The target was a Bacteroidales NYN domain-containing protein: MNTENKSIGLFIDGGYFAKINESLEEQLSLNIEISPFFKFIREEIAREHDIPLNACYITESHYFRGRYRVNDANNKHLLFSERKFEDSLIENDVIFHYKHLREIQKQGSLTVIEKGIDVWFALEAYELSLFRKFDYVVLITGDADHEMLIKKLKALKIHVILLTWDLSSESSTAKLLREEACTHLELGEYMKEDKELLKKICRSK

The starting binder was a nanobody: DVQLQASGGGSVQAGGSLRLSCVASQNVLNSKVAGWYRQVPGSQRERVALIWNDIELYAGSVEGRFTISRDNAKNSIYLQMNNLKPEDSAVYYCRAYSKRVYWGQGTQVTVSS

The two are predicted to dock like this:
């Protein structure tokens, strides 16, 4: 019996992901459950690539957030949801990358780059992937500026999965980004074929 | 000015059935989020049933007993309520989300033991 372990690196654009959770609350009165969501990601990669589930793991998860949690949230629901959301990430061993005190204390200081969080996201995702040698990288972002990151990760022989969730009837994910990824996992489209997924990864607010 | 008009409430005995209807004055029920909430005096409105992208979401307390449906041609949604229980007594509101939230006027449902 030949079992080969496969590692997944998960990289979350925190601004993008926070908007998804905000839309879930506003539109559907739902919240994402992080543990079932990560379980789905692992299971889907294992299924799509014919990997035994006990040989397929998310070995590192990284969350990147700028200081756009402004001094005061203009929306009280966003502030409350953000705290609960961050706690659930911590419970799932997610490594946080903030520009401020948490970044300095945890990962060694990276100087804030003038283009802000998206350039920093790309640099860290590439560097970690180079040293960790992930078999799969999941990027949770919709920002077209990450096309080059995907190209660079592919040059490392990594299978890059772009994970998006467009909660409107119209796609907003940049075409170049979708076309560059090895796999585009759009949860809205996925849920048209698997109608139980929403209930598996979300809980009533 | 968008108006959602809910109807179909009334009084029934436990175990009975009712069918609620909601008609919109503009096209806000079709390809968007639409559904039903209910409210007991002194409590917040709670989600009963919603439709999003052909996915039906039900509160656990009503799953298997209530069925939501949408008729795009009539700009309407419906809630078929079967095997009603006294705990289902509430004011029922239809709700649409299309760039913002729209609420209908409530319709009273009363279930007697």
């Amino acid at each position: 019996m030949n079992t080969e372990n496969k590692s997944i690196g998960l990289f979350i654009d925190g601004g993008y992901f926070a908007k998804i959770n905000e839309s879930l609350e506003e539109q559907l009165s739902l919240n994402i459950e992080i543990s079932p969501f990560f379980k789905f990601i692992r299971e889907e990669i294992a299924r799509e690539h014919d990997i035994p589930l006990n040989a397929c793991y998310i070995t590192e998860s990284h969350y990147f957030r700028g200081r756009y949690r402004v001094n005061d949230a203009n929306n009280k629901h966003l502030l409350f949801s953000e705290r609960k959301f961050e706690d659930s990430l911590i419970e799932n061993d997610v490594i946080f990358h903030y520009k401020h005190l948490r970044e300095i204390q945890k990962q060694g200081s990276l100087t804030v780059i003038e283009k802000g969080i998206d350039v920093w996201f790309a640099l860290e995702a590439y560097e970690l992937s180079l040293f960790r040698k992930f078999d799969y990288v999941v990027l949770i972002t919709g920002d077209a500026d990450h096309e080059m990151l995907i190209k660079k990760l592919k040059a490392l022989k990594i299978h890059v999965i772009l994970l998006t969730w467009d909660l409107s009837s119209e796609s907003s994910t940049a075409k170049l980004l979708r076309e560059e990824a090895c796999t585009h996992l759009e949860l809205g489209e996925y849920m048209k074929e698997d109608k139980e997924l929403l209930k598996k990864i979300c809980r009533s607010k | 000015d968008v108006q959602l008009q809910a109807s179909g409430g009334g009084s029934v005995q436990a175990g009975g059935s009712l069918r609620l209807s909601c008609v919109a004055s503009q096209n806000v029920l079709n390809s968007k989020v639409a559904g039903w909430y209910r409210q007991v005096p002194g409590s917040q409105r709670e989600r009963v049933a919603l439709i999003w992208n052909d996915i039906e979401l039900y509160a656990g307390s009503v799953e298997g007993r209530f069925t939501i449906s949408r008729d795009n041609a009539k700009n309407s949604i419906y809630l078929q309520m079967n095997n009603l229980k006294p705990e289902d007594s509430a004011v029922y509101y239809c709700r649409a989300y299309s760039k913002r939230v729209y609420w209908g006027q409530g319709t009273q449902v009363t279930v007697s033991s």

The site comprised two neighbouring target patches: Glu26 to Leu30, where a helix runs into a loop and strand, and a helical surface bearing Met191, Lys192, Leu198 and Lys199. Target Leu167, Lys195 and Ser204 completed it. The binder's CDR3 met the first patch, while its CDR2 spanned both with hydrophobic side chains. Numbering is sequential along each chain, without an antibody scheme. All structures and binding outcomes here were computed rather than measured.

The first variant was Asn30→Glu + Val33→Pro + Trp52→Tyr. In CDR1, Asn30 had no stable contact and Val33 rested against target Gln27 and Leu28; in CDR2, Trp52 lay across target Leu28, Leu167, Met191 and Leu198. The predicted verdict was improved binding, and this became the parent sequence. Glu30 stayed free and proline kept valine's partners. Tyr52 retained target Leu28 and Met191 and hydrogen-bonded to the Leu167 backbone. Its hydroxyl may have suited this polar edge of a greasy surface, though no replacement was isolated.

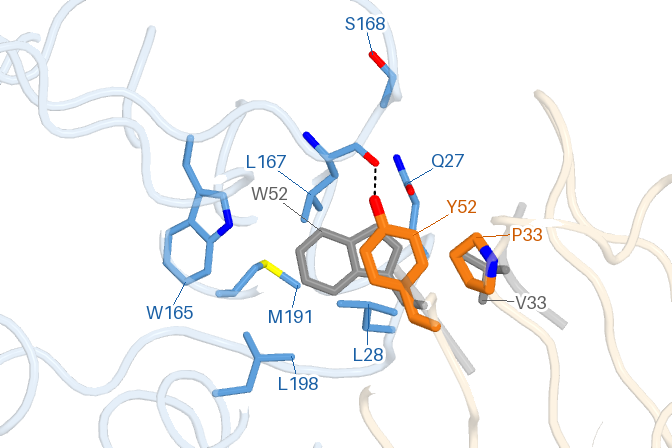
Trp52→Tyr and Val33→Pro are shown near target Gln27, Leu28, Leu167 and Met191, with old side chains gray, new ones orange and target residues blue. These views use one predicted model apiece and draw its polar contacts as dashes; some don't hold up in repeat predictions, and the text doesn't count them.

Next came Asp54→Pro + Leu57→His in CDR2, where the aspartate grazed target Lys195 and the leucine sat against target Leu30, Leu198 and Lys199. Once these were introduced, the modelled interaction weakened sharply. No reliable pose emerged. Histidine may have been too polar for those leucines, or proline may have distorted the loop.

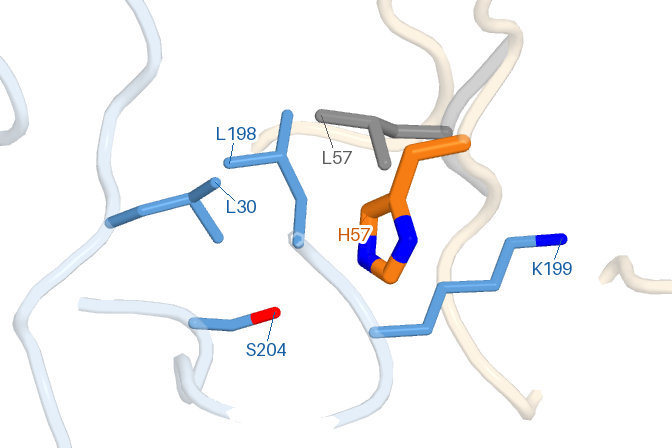
Leu57→His is overlaid on the parent's pose beside target Leu30, Leu198 and Lys199.

Arg95→Lys + Tyr97→Phe altered CDR3. The arginine hydrogen-bonded to the backbone of target Glu26 and Gln27, and the tyrosine leaned on the same residues. The change badly hurt predicted binding and left the placement uncertain. Lysine cannot reproduce arginine's spread of hydrogen-bond donors, and phenylalanine lacks the hydroxyl; either loss could have mattered.

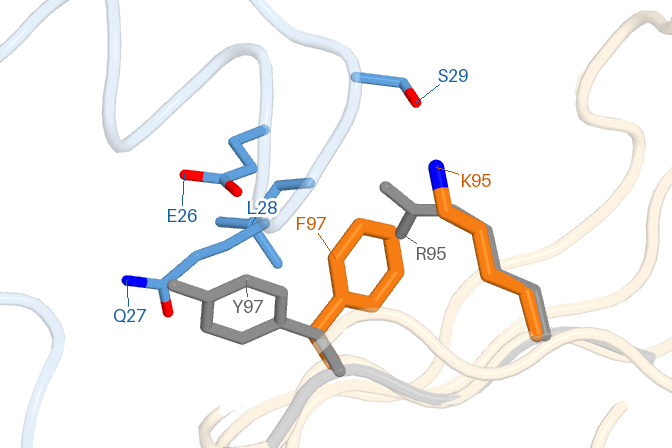
Arg95→Lys and Tyr97→Phe are overlaid on the parent's pose beside target Glu26 to Ser29.

In Tyr52→Leu + Ile55→Leu + Val101→Leu, the tyrosine had bridged target Leu28, Leu167 and Met191, the isoleucine had nestled among target Met191, Lys195 and Leu198, and the CDR3 valine had brushed target Glu26. The computed verdict was much worse binding, without a dependable pose. Hydrophobicity alone apparently did not suffice, suggesting that side-chain shape or the tyrosine's hydrogen bond counted.

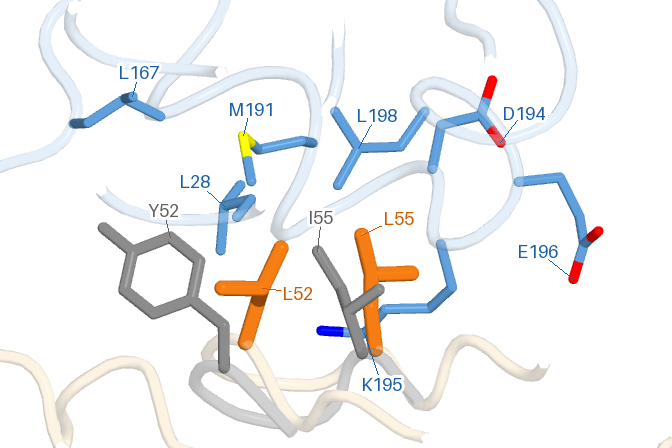
Tyr52→Leu and Ile55→Leu are overlaid on the parent's pose near target Leu28, Leu167, Met191 and Leu198.

Pro33→Phe + Tyr97→His replaced two residues flanking target Gln27, the proline also touching target Leu28 and the tyrosine target Glu26. With both introduced, the predicted interaction weakened greatly. The binder could not be placed reliably, perhaps because phenylalanine crowded the helix or histidine covered it less well.

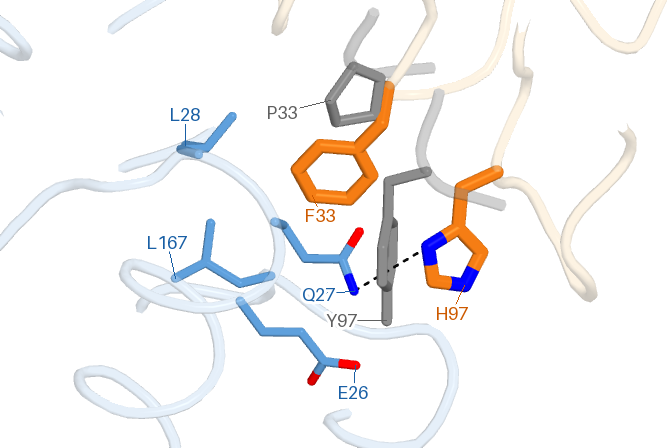
Pro33→Phe and Tyr97→His appear with target Glu26, Gln27, Leu28 and Leu167.

Ser31→Thr + Asn53→Leu involved a CDR1 serine with no lasting contact and a CDR2 asparagine that just reached target Lys192. The change helped predicted binding, and both replacements entered the parent sequence. Thr31 remained uninvolved, while Leu53 settled against target Gly188 and Lys192 and made a backbone hydrogen bond to target Lys195. The wider footprint was a plausible cause, though a contribution from threonine could not be excluded.

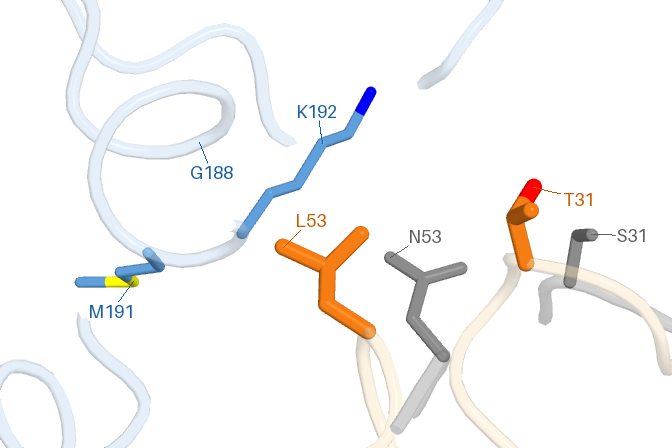
Asn53→Leu and Ser31→Thr appear with target Gly188, Met191 and Lys192.

Pro33→Tyr + Leu57→Asp exchanged the proline on target Gln27 and Leu28 and the leucine on target Leu30, Leu198 and Lys199. Binding was predicted to be far worse, and no convincing pose formed. Bulk at binder position 33 or a charge against the target's leucines could each explain this.

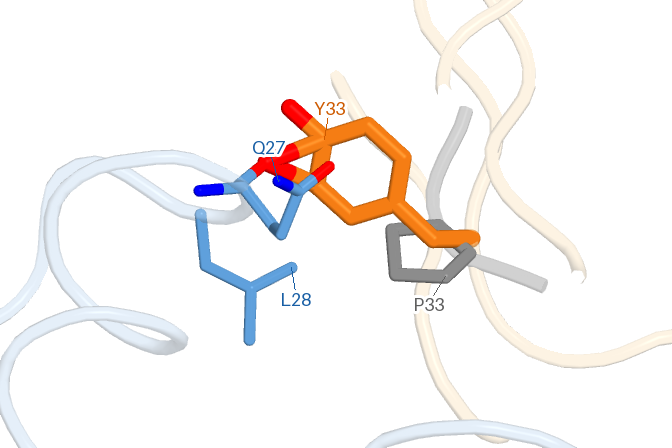
Pro33→Tyr is shown beside target Gln27 and Leu28.

Ala34→Val changed a single CDR1 residue that had no steady target partner. Once it was introduced, the modelled interaction strengthened, and it joined the parent sequence. Valine made no steady contact either, but binder Tyr52 gained packing against target Leu167 and Leu198. The effect was presumably indirect, with the larger side chain adjusting how the binding loops sat.

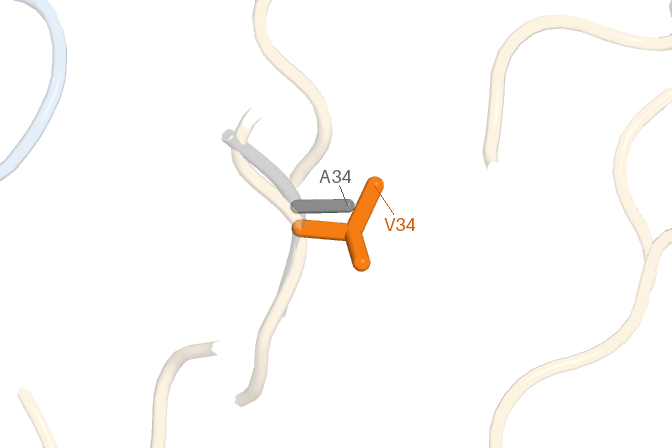
Ala34→Val is shown with no target residue near enough to draw.

Leu50→Phe replaced a CDR2 leucine resting on target Leu28. The change hurt predicted binding. Phenylalanine touched the same residue, so the contacts did not explain the loss; the larger, flat ring may simply have fitted less well.

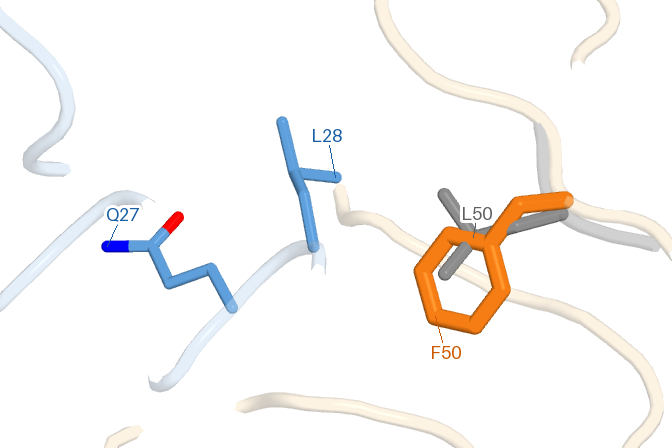
Leu50→Phe is shown beside target Gln27 and Leu28.

For Pro33→Met + Tyr97→Gln, the parent's proline lay on target Leu28, while its tyrosine covered target Glu26 and Gln27 and hydrogen-bonded to the former. The computed verdict was far poorer binding. Met33 reached target Gln27, Leu28 and Leu167, and Gln97 hydrogen-bonded to target Gln27. Although contacts appeared elsewhere, binder Tyr37 and Arg47 lost their respective hydrogen bonds to target Ser29 and Ser204. The gains apparently could not offset those losses and the missing aromatic ring.

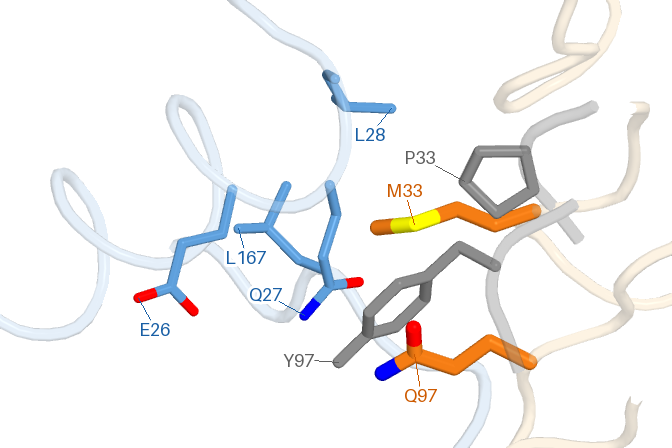
Pro33→Met and Tyr97→Gln appear with target Glu26, Gln27, Leu28 and Leu167.

Lys32→Tyr + Leu53→Gln replaced an unengaged CDR1 lysine and the leucine then lying against target Gly188. With these in place, the predicted interaction weakened. Tyr32 found no stable partner, Gln53 kept only the backbone bond to target Lys195, and binder Tyr52 lost a hydrogen bond that it made to target Trp165 in the parent. Either lost contact might have contributed.

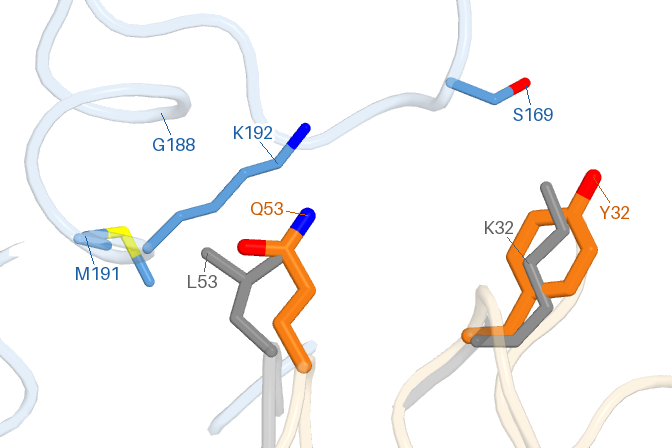
Leu53→Gln and Lys32→Tyr appear with target Ser169, Gly188, Met191 and Lys192.

Tyr52→Phe + Glu56→Asp + Tyr97→Arg altered residues hydrogen-bonded, respectively, to target Trp165, Lys199 (through the binder's backbone) and Glu26. The change severely hurt predicted binding, leaving no trustworthy pose. Removing both tyrosine hydroxyls and one ring was a possible cause.

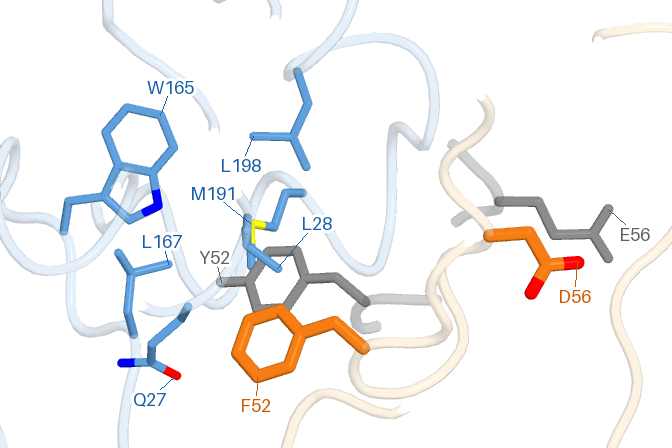
Tyr52→Phe and Glu56→Asp appear with target Leu28, Trp165, Leu167 and Leu198.

Glu56→Lys + Tyr97→Leu + Arg100→Glu replaced the same partners of target Lys199 and Glu26, plus a CDR3 arginine that skimmed Glu26. Modelled binding came out much worse. The binder adopted a different pose, with Lys56 disengaged, Leu97 against target Gln27 and Ser168, and Glu100 just reaching target Glu170. The charge reversals or the loss of the aromatic ring may have unseated it.

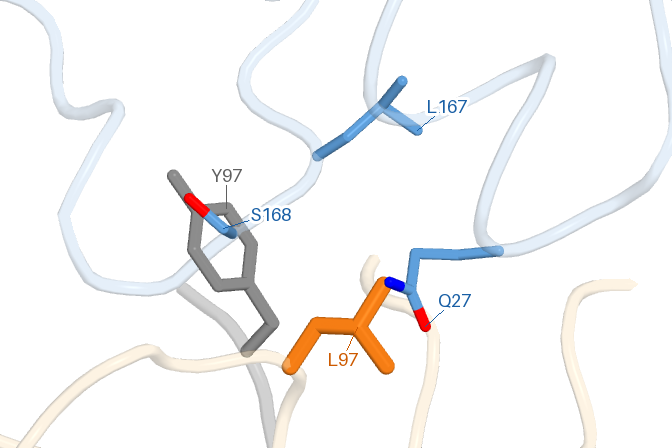
Tyr97→Leu appears near target Gln27, Leu167 and Ser168, with the parent overlaid on the new pose.

In Glu56→Tyr + Lys99→Gly + Val101→Asn, the glutamate had its backbone bond to target Lys199, the CDR3 lysine had no regular partner, and the valine grazed target Glu26. Once these were introduced, the predicted interaction strengthened, and all three passed into the parent sequence. Tyr56 and Asn101 only brushed their predecessors' partners, and Gly99 stayed clear. Binder Leu53 shifted from target Gly188 to Lys192, and binder Tyr52 lost its bond to target Trp165, suggesting that bond was dispensable. The contacts did not account for the gain.

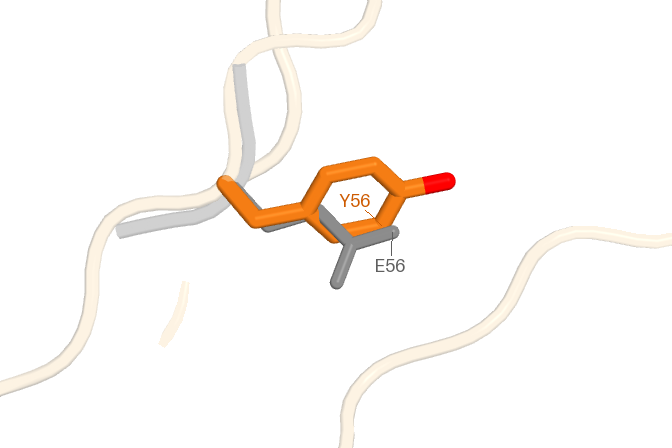
Glu56→Tyr is shown with no target residue close enough to draw.

Leu50→Val + Leu53→Gln + Arg95→Gln replaced the leucines on target Leu28 and Lys192 and the arginine holding the backbone of target Glu26 and Gln27. The change hurt computed binding. All three new residues made only glancing contacts, despite added packing elsewhere. Shorter reach at binder positions 50 and 95, and polarity at 53, probably loosened the fit.

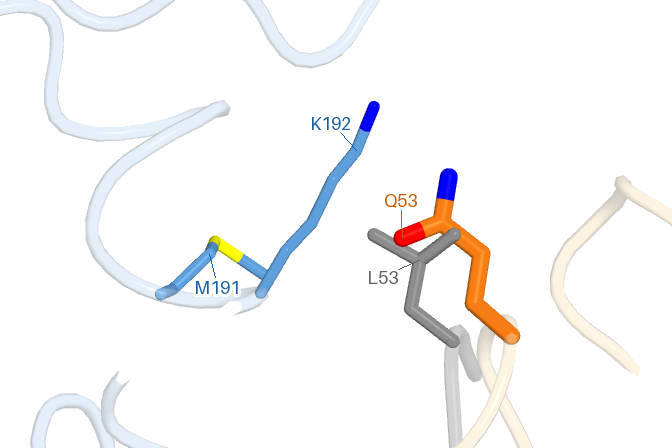
Leu53→Gln is shown beside target Met191 and Lys192.

Leu50→Phe + Ile55→Val changed the leucine on target Leu28 and the isoleucine among target Met191, Lys195 and Leu198. The predicted verdict was much weaker binding, with no reliable pose. Phenylalanine alone had cost less in an earlier parent sequence, so trimming the isoleucine likely added to the damage.

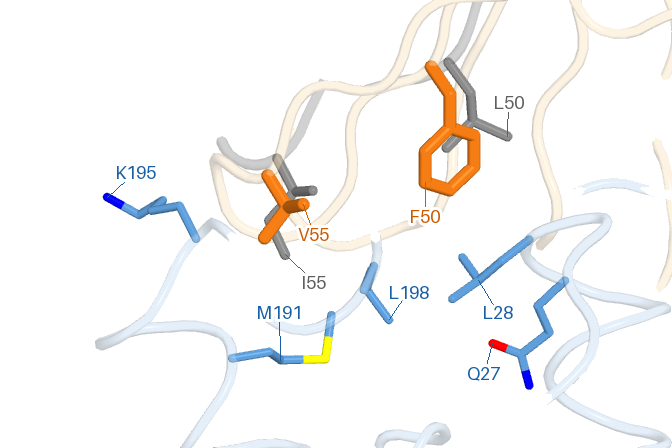
Ile55→Val and Leu50→Phe appear with target Leu28, Met191, Lys195 and Leu198.

The best design carried Asn30→Glu + Ser31→Thr + Val33→Pro + Ala34→Val + Trp52→Tyr + Asn53→Leu + Glu56→Tyr + Lys99→Gly + Val101→Asn. It had a confidently modelled interface and far better predicted binding than the start: DVQLQASGGGSVQAGGSLRLSCVASQNVLETKPVGWYRQVPGSQRERVALIYLDIYLYAGSVEGRFTISRDNAKNSIYLQMNNLKPEDSAVYYCRAYSGRNYWGQGTQVTVSS

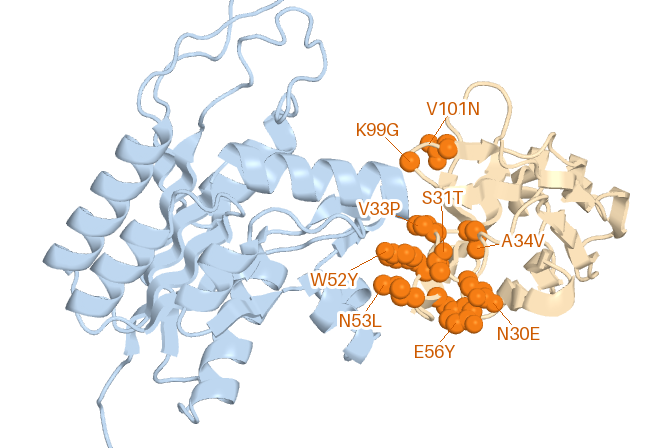
The whole complex shows the target in pale blue and the binder in pale orange, with side chains differing from the start as orange spheres.

The predictions favored a closely fitted hydrophobic CDR2: Leu50 on target Leu28, Tyr52 bridging target Leu28 and Met191 while bonding to the Leu167 backbone, Leu53 on target Lys192, and Ile55 and Leu57 around target Leu198. Against target Glu26 to Leu28, they favored a compact Pro33, Arg95 for backbone hydrogen bonds, and Tyr97 for its ring and hydroxyl. Binder Val34 seemed to help indirectly, while framework Tyr37 and Arg47, never varied, bonded to target Ser29 and Ser204.

Most replacements came in groups, so the cautions are largely inferences. The predictions favored a binder that avoided bulk at 33, phenylalanine at 50, polar side chains at 53 and 57, and even conservative substitutes for Tyr52, Ile55, Arg95 and Tyr97.